User: The target is a Penicillin-Binding Protein family protein from Rickettsia, possibly a single domain of it.

Target sequence: MINWYHQKPKITHPLKNSIYSIKNSDNIILNAIGDNKTNNIFWFVNNELIAVAKPNEAVKWKAKIGEFVIRAINDSGQSDSVKIYIKY

Starting nanobody, numbered sequentially along the chain: QVQLVETGGGLVQAGGSLRLSCAASGRTSSITVMAWFRQAPGTEREFVALIIRYGFANYADSVKGRFVISRDNDKNMAYLQMNSLKSEDTAIYYCGALEYGSYRQVQVAEEYDYWGQGTQVTVSS

In silico complex, binder last:
């Protein structure tokens, strides 16, 4: 028997462990691919819900200096996350 | 269409509590986020709290630890329990709802599809 997992979100941007300079970035673009049957991606930055969007729909998050976990969660509770760094 | 009606506002002493209710009616199955915003005179609507269908909630820093949002999906209700009230909490409180759809910034008032008429909360010293 083949056990098909639902296609969980995959964050395509930002790339994990990316480093940004606050001087060069006002916003970080967030994007994820996912299951076409899934209608929402809930976007979290350090456990704060900032946006809801569809898969493959870019979201803007205002950059701040620090370390951040970007998490995408779909309607089925499946998730992906990446850590990024924003410095001066 | 979705209609939202707030109740539970009033006058309360500093340090006291109030519970606001937001009743949703109409096409409520399309609602993905319910939220409370507030507006004091001369200011813009400011985010207070939000809750998604699965019960996950976020709060503005100014109310964390004092306010609790909850949701009863069967009754199409959202509640805001406000404890340890301060004079700076005085405002009109609005219930907002986001419908399922395209990209929305969930803490931005202009992104919300539906609003109630608001309920006044006045905190006296």
């Amino acid at each position: 028997m083949i056990n098909w997992y639902h296609q969980k979100p995959k964050i395509t941007h930002p790339l994990k462990n990316s480093i940004y300079s606050i001087k060069n970035s006002d916003n970080i673009i967030l994007n994820a691919i996912g299951d076409n049957k899934t209608n929402n991606i809930f976007w979290f930055v350090n456990n704060e819900l900032i946006a809801v969007a569809k898969p493959n729909e870019a979201v803007k998050w205002k950059a701040k200096i620090g370390e951040f976990v970007i998490r995408a969660i779909n309607d089925s509770g499946q998730s992906d996350s990446v850590k990024i760094y924003i410095k001066y | 269409q979705v209609q939202l009606v707030e109740t539970g506002g009033g006058l309360v002493q500093a340090g006291g509590s109030l519970r606001l209710s937001c009743a949703a009616s109409g096409r409520t199955s399309s609602i993905t986020v319910m939220a409370w915003f507030r507006q004091a005179p001369g200011t813009e609507r400011e985010f207070v709290a939000l809750i998604i269908r699965y019960g996950f909630a976020n709060y503005a820093d100014s109310v964390k630890g004092r306010f609790v949002i909850s949701r009863d999906n069967d009754k199409n209700m959202a509640y805001l329990q406000m404890n340890s009230l301060k004079s700076e909490d005085t405002a009109i409180y609005y219930c907002g709802a986001l419908e399922y759809g395209s990209y929305r910034q969930v803490q931005v008032a202009e992104e919300y599809d539906y609003w109630g008429q608001g309920t006044q909360v006045t905190v006296s010293s």

Expert: All structures and binding effects here are computed predictions, not experimental measurements.

User: The first round is F56H/V106I in the nanobody. What happens?

Expert: In CDR2, F56 rests on target F44. In CDR3, V106 lies against target L49, I50, A51 and V52, with a backbone-to-backbone hydrogen bond to I50. Predicted affinity is far lower, and no reliable pose emerges. The larger isoleucine may crowd that strand, but the two substitutions cannot be separated here.

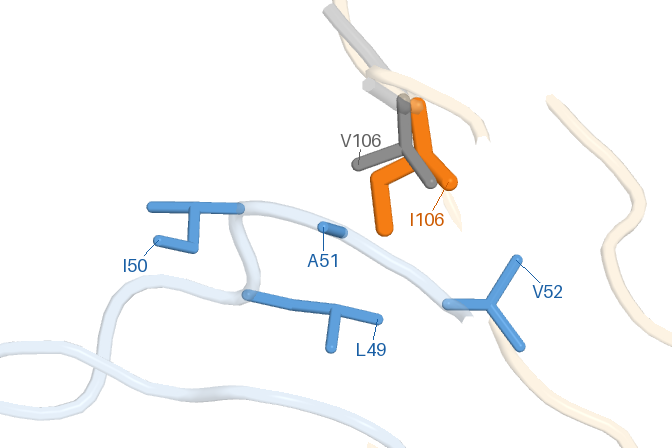
V106I beside target L49, I50, A51 and V52, with the old side chain gray, the new one orange and target residues blue. Throughout, dashed lines are the polar contacts of just the one model drawn; the discussion ignores those that don't recur across predictions.

User: What about Y103W in CDR3?

Expert: Y103 contacts target A51, E57 and V59, and hydrogen-bonds to K60's backbone and, through its own backbone, to E57. The substitution is expected to help, and this design becomes the current lead. Tryptophan keeps the E57 bond and covers A53, E57, V59 and K60, probably burying more nonpolar surface. Binder N58 also gains a bond to target N47's backbone.

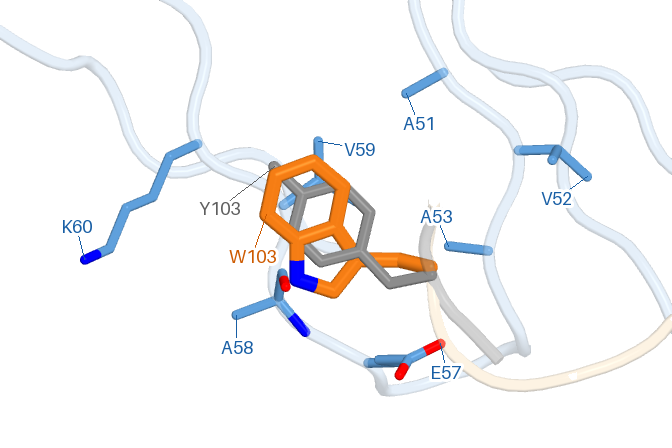
Y103W near target A51, A53, E57, V59 and K60.

User: And G101T?

Expert: This CDR3 glycine only grazes target K54 and E57. Threonine is far inferior by the score. It finds no stable contact, while binder Y100 shifts from target N39 toward A53 and E57. The loop may need a backbone shape that glycine adopts most easily.

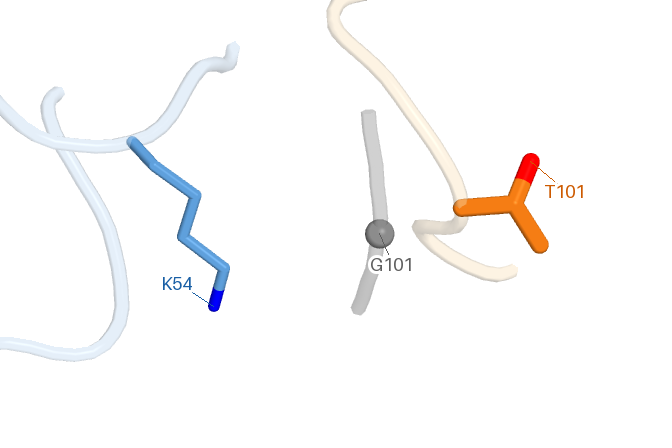
G101T with target K54.

User: How does T32Q/Y100K fare?

Expert: T32 in CDR1 brushes target N40, F42 and V52, while Y100 in CDR3 lies against N39, N40 and K54. The pair is expected to hurt badly. Q32 hydrogen-bonds to N40, but K100 has no lasting contact. Either substitution could be responsible, and the new bond evidently does not rescue the design.

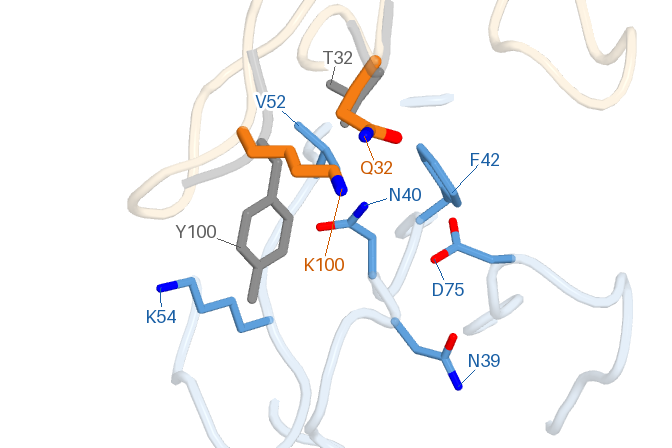
T32Q/Y100K near target N39, N40, F42 and K54.

User: Next is Y54F/N58Q, both in CDR2.

Expert: Y54 touches target D75 and hydrogen-bonds to its backbone. N58 contacts E48 and L49 and bonds to the backbones of N47 and L49. Predicted affinity is higher, so both substitutions join Y103W in the current lead. F54 now meets target F42, while Q58 keeps its packing and the L49 bond. Aromatic contact may outweigh the lost hydrogen bonds, including binder Q107's to L49, though neither substitution can be credited alone.

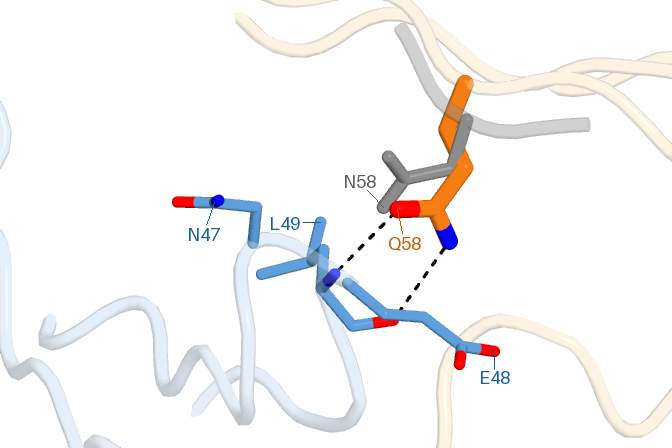
N58Q beside target N47, E48 and L49.

User: What does F54P do?

Expert: It removes the ring that sits against target F42. Predicted affinity is essentially unchanged, and the current lead stays. Proline makes no consistent contact, but binder T32 picks up F42, I52 reaches L49 and Q58 bonds to N47's backbone. These may compensate, suggesting the ring is dispensable.

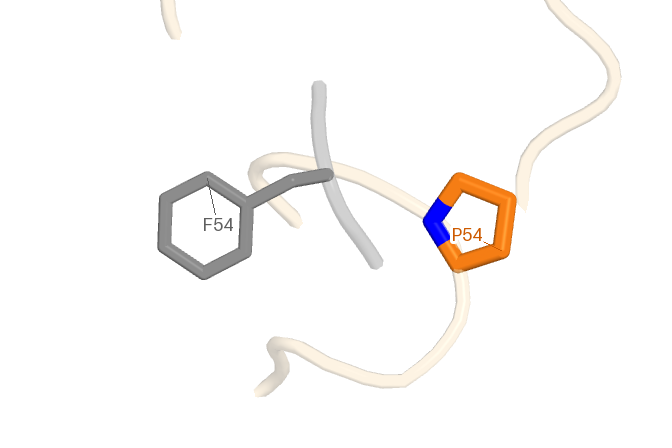
F54P, with the old binder laid onto the new pose and no target residue close enough to draw.

User: How about W103M?

Expert: W103 spans target A53, E57, V59 and K60. Methionine is inferior by the score, so tryptophan stays. The backbone bond to E57 and most packing survive, but the K60 contact goes. The slimmer side chain probably covers this patch less fully.

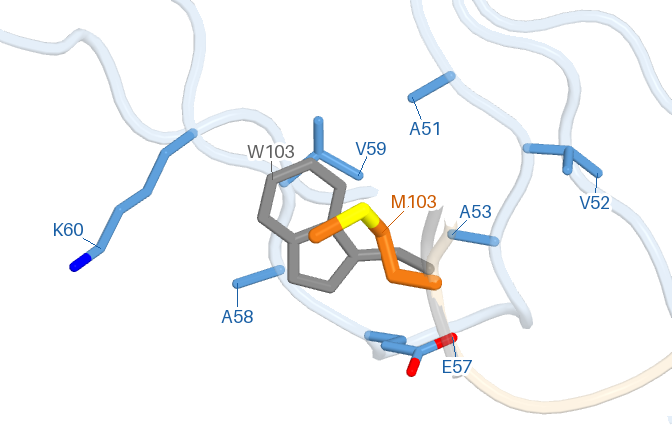
W103M near target A53, E57, V59 and K60.

User: And I52L/F56Y in CDR2?

Expert: Binder I52 leans on target F42, and F56 on F44. The pair is expected to make little difference and is not kept. Both new residues retain their partners and also reach L49, so this surface seems to accept similar side chains without rewarding the extra contact.

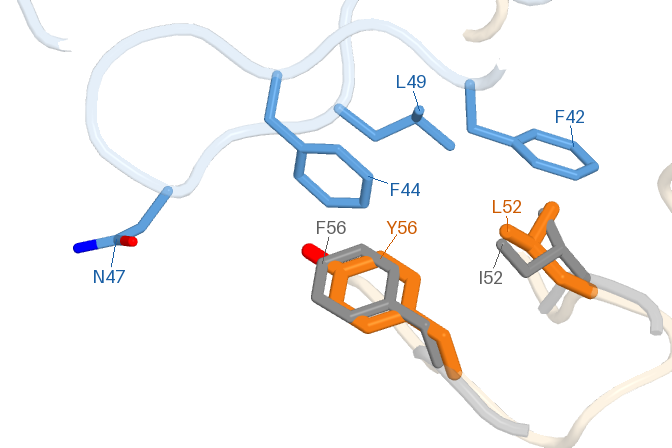
I52L/F56Y near target F42, F44 and L49.

User: What happens with Y100R?

Expert: In the current lead, Y100 contacts target N40 and K54. The two designs are about level by the score, and tyrosine stays. Arginine only skims N40, while binder F54 gains contact with D75. A ring at 100 therefore appears optional.

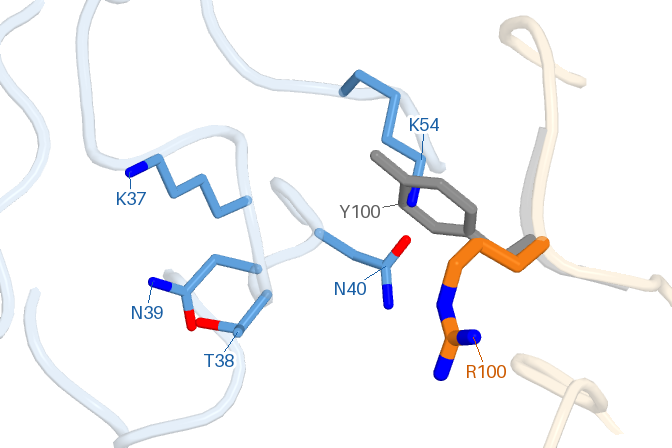
Y100R near target N39, N40 and K54.

User: What about V106W?

Expert: V106 fits against the target strand from L49 to V52, its backbone bonded to I50. Predicted affinity drops sharply, with no dependable pose. Tryptophan is probably too bulky where the two backbones must come close.

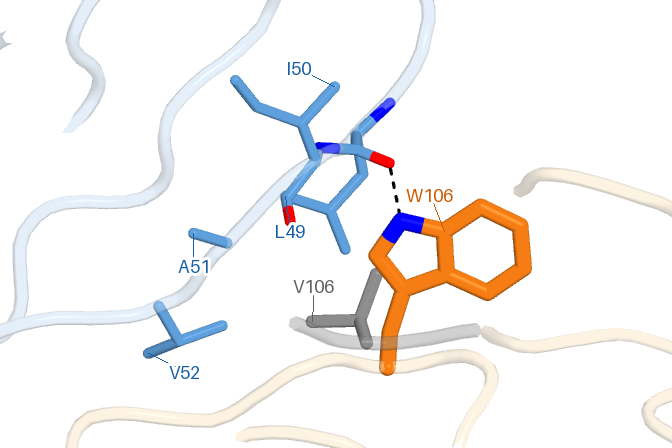
V106W beside target L49, I50, A51 and V52.

User: The next round is T32S/V106I.

Expert: T32 now rests on target N40, and V106 holds that same strand. The result is far inferior by the score. S32 only brushes N40, F42 and V52, while I106 keeps the packing but loses the backbone bond to I50. Serine may contribute, but every enlargement at 106 so far accompanies a large loss, suggesting a tight space.

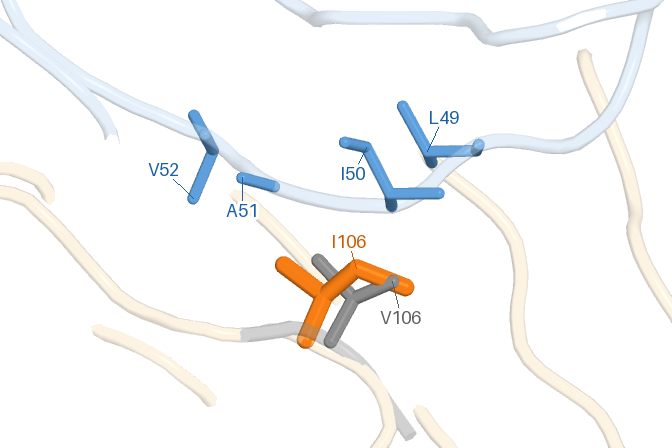
V106I against target L49, I50, A51 and V52.

User: How does S102N/R104I in CDR3 do?

Expert: S102 lightly touches target V52, K54 and E57, and R104 forms a backbone-to-backbone hydrogen bond with V52. This is expected to hurt greatly, and the complex has no trustworthy pose. Since R104 bonds through its backbone, a change in loop shape is plausible, but either substitution could cause it.

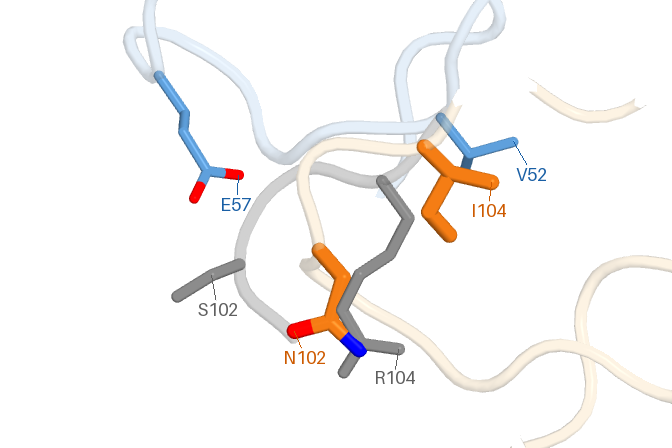
S102N/R104I near target V52 and E57.

User: And R53Q/S102Y/Q105V?

Expert: R53 in CDR2 has no persistent target contact. In CDR3, S102 skims target V52, K54 and E57, and Q105 skims I50 and A51. Predicted affinity is much lower. Q53 gains a hydrogen bond to D75, while Y102 and V105 remain marginal. These contacts do not explain the loss.

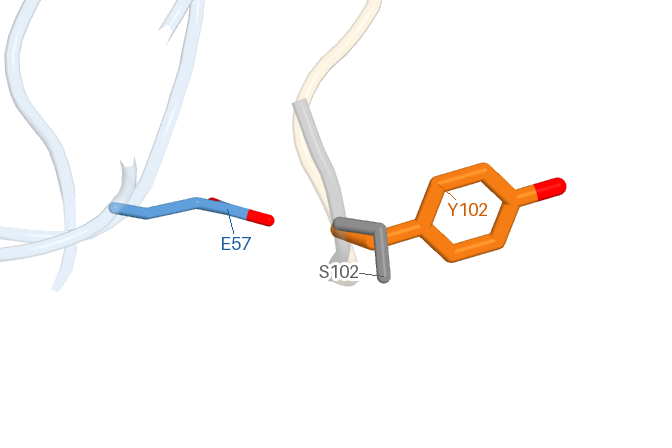
S102Y with target E57.

User: What does V33F in CDR1 do?

Expert: V33 makes only faint contact with target F42 and V52. Phenylalanine is expected to hurt. It does settle against V52, so the contacts give no clear reason, though its bulk might disturb neighboring binder loops.

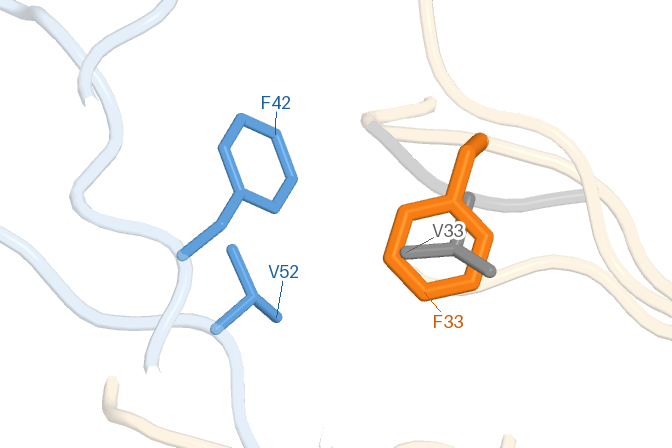
V33F near target F42 and V52.

User: What about F56H by itself?

Expert: F56 still rests on target F44. Predicted affinity stays about the same, and the substitution is not kept. Histidine's ring maintains that contact, although binder L50 loses target L49 and V106 loses V52. This points toward V106I as the first round's problem, albeit in a different background.

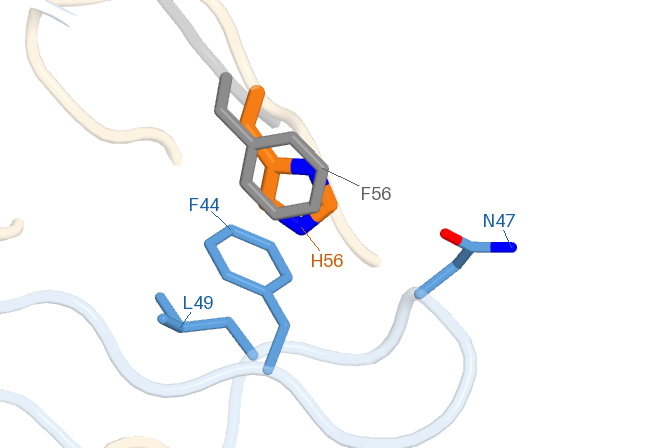
F56H near target F44, N47 and L49.

User: Next comes I52V/G101S.

Expert: Binder I52 contacts target F42, and G101 grazes K54 and E57. By the score, the pair is far inferior. Valine still reaches F42, while serine has no stable partner. The resemblance to G101T makes losing glycine the likelier cause, though it is not isolated here.

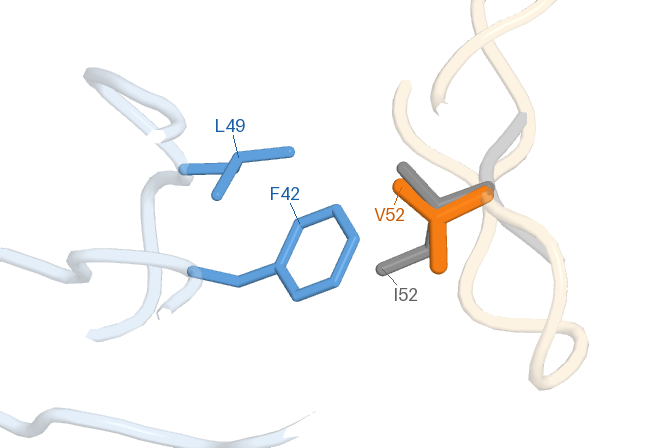
I52V with target F42 and L49.

User: How does L50E/Q58R/R104S fare?

Expert: L50 in CDR2 touches target L49. Q58 contacts E48 and L49 and bonds to L49's backbone, while R104 pairs with V52's backbone. Predicted affinity falls steeply, and no convincing pose remains. A charge against nonpolar L49 could be costly, but all three substitutions affect the same target strand, so the cause is unresolved.

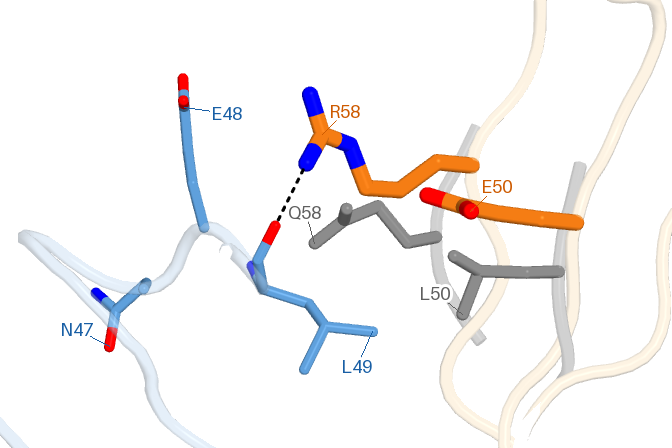
L50E/Q58R near target N47, E48 and L49.

User: And I52T/F54Y/W103F?

Expert: Binder I52 and F54 both meet target F42, and W103 covers A53, E57, V59 and K60. The combination is expected to hurt. T52 and Y54 keep F42, while F103 retains the E57 backbone bond but packs only against A51 and V59. Reduced coverage would fit the earlier results at 103, though polar threonine against F42 may also cost something.

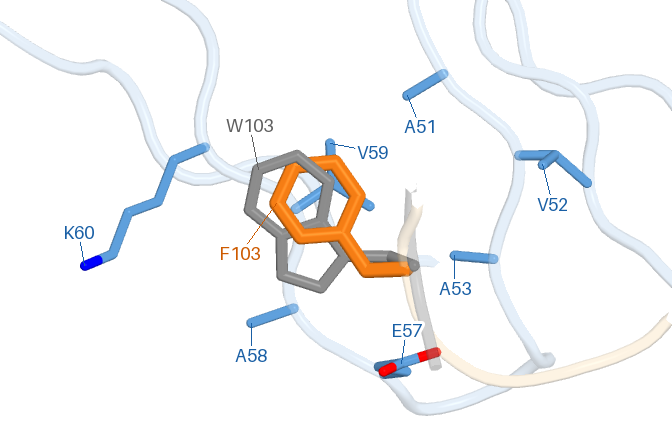
W103F near target A51, A53, E57, V59 and K60.

User: What happens with T32V/W103M/Q105Y?

Expert: T32 rests on target N40, W103 covers A53, E57, V59 and K60, and Q105 hardly reaches I50 and A51. This design is superior by the score and becomes the current lead. V32 moves onto F42, and M103 keeps tryptophan's contacts except K60. Y105 lies against A51 and V59 and hydrogen-bonds to K60's backbone, much as the original Y103 does. Because W103M alone is expected to hurt, the gain probably depends on Y105, V32 or both, perhaps with methionine leaving room for the tyrosine.

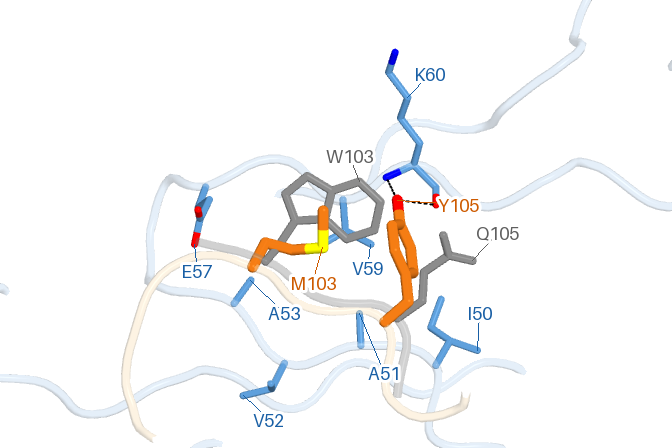
W103M/Q105Y near target A51, A53, E57, V59 and K60.

User: Which design is best overall?

Expert: That one, carrying T32V/Y54F/N58Q/Y103M/Q105Y relative to the start. Its predicted affinity is far higher than the starting nanobody's, and its interface is modelled with confidence.

Final sequence: QVQLVETGGGLVQAGGSLRLSCAASGRTSSIVVMAWFRQAPGTEREFVALIIRFGFAQYADSVKGRFVISRDNDKNMAYLQMNSLKSEDTAIYYCGALEYGSMRYVQVAEEYDYWGQGTQVTVSS

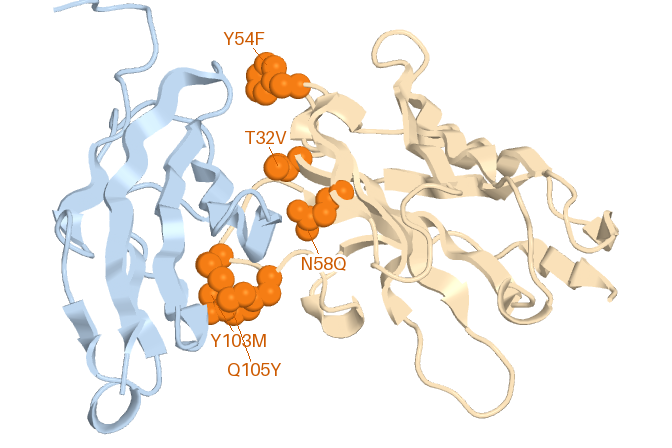
The final complex, with the target pale blue, the binder pale orange and side chains that differ from the start as orange spheres.

User: What does this target want from a binder?

Expert: The predictions favor a CDR3 lying along the target strand from E48 to V52. Binder R104 and V106 pair with the backbones of V52 and I50, and Q107 hydrogen-bonds to E48. Position 106 seems to need compact valine, and 101 glycine. Keeping S102 and R104 is prudent, although neither is changed alone.

The target patch formed by A51, A53, E57, V59 and K60 favors broad, mostly nonpolar coverage, from tryptophan at 103 or from methionine there with tyrosine at 105. On the other side, nonpolar binder residues at 32 and 52 suit target F42, a ring at 56 suits F44, and Q58 offers a hydrogen bond to L49's backbone. Positions 54 and 100 appear more forgiving.

The predictions argue against enlarging 106 or 33, replacing G101, or shrinking 103 without covering its patch another way. An added hydrogen bond or contact does not by itself mean higher predicted affinity.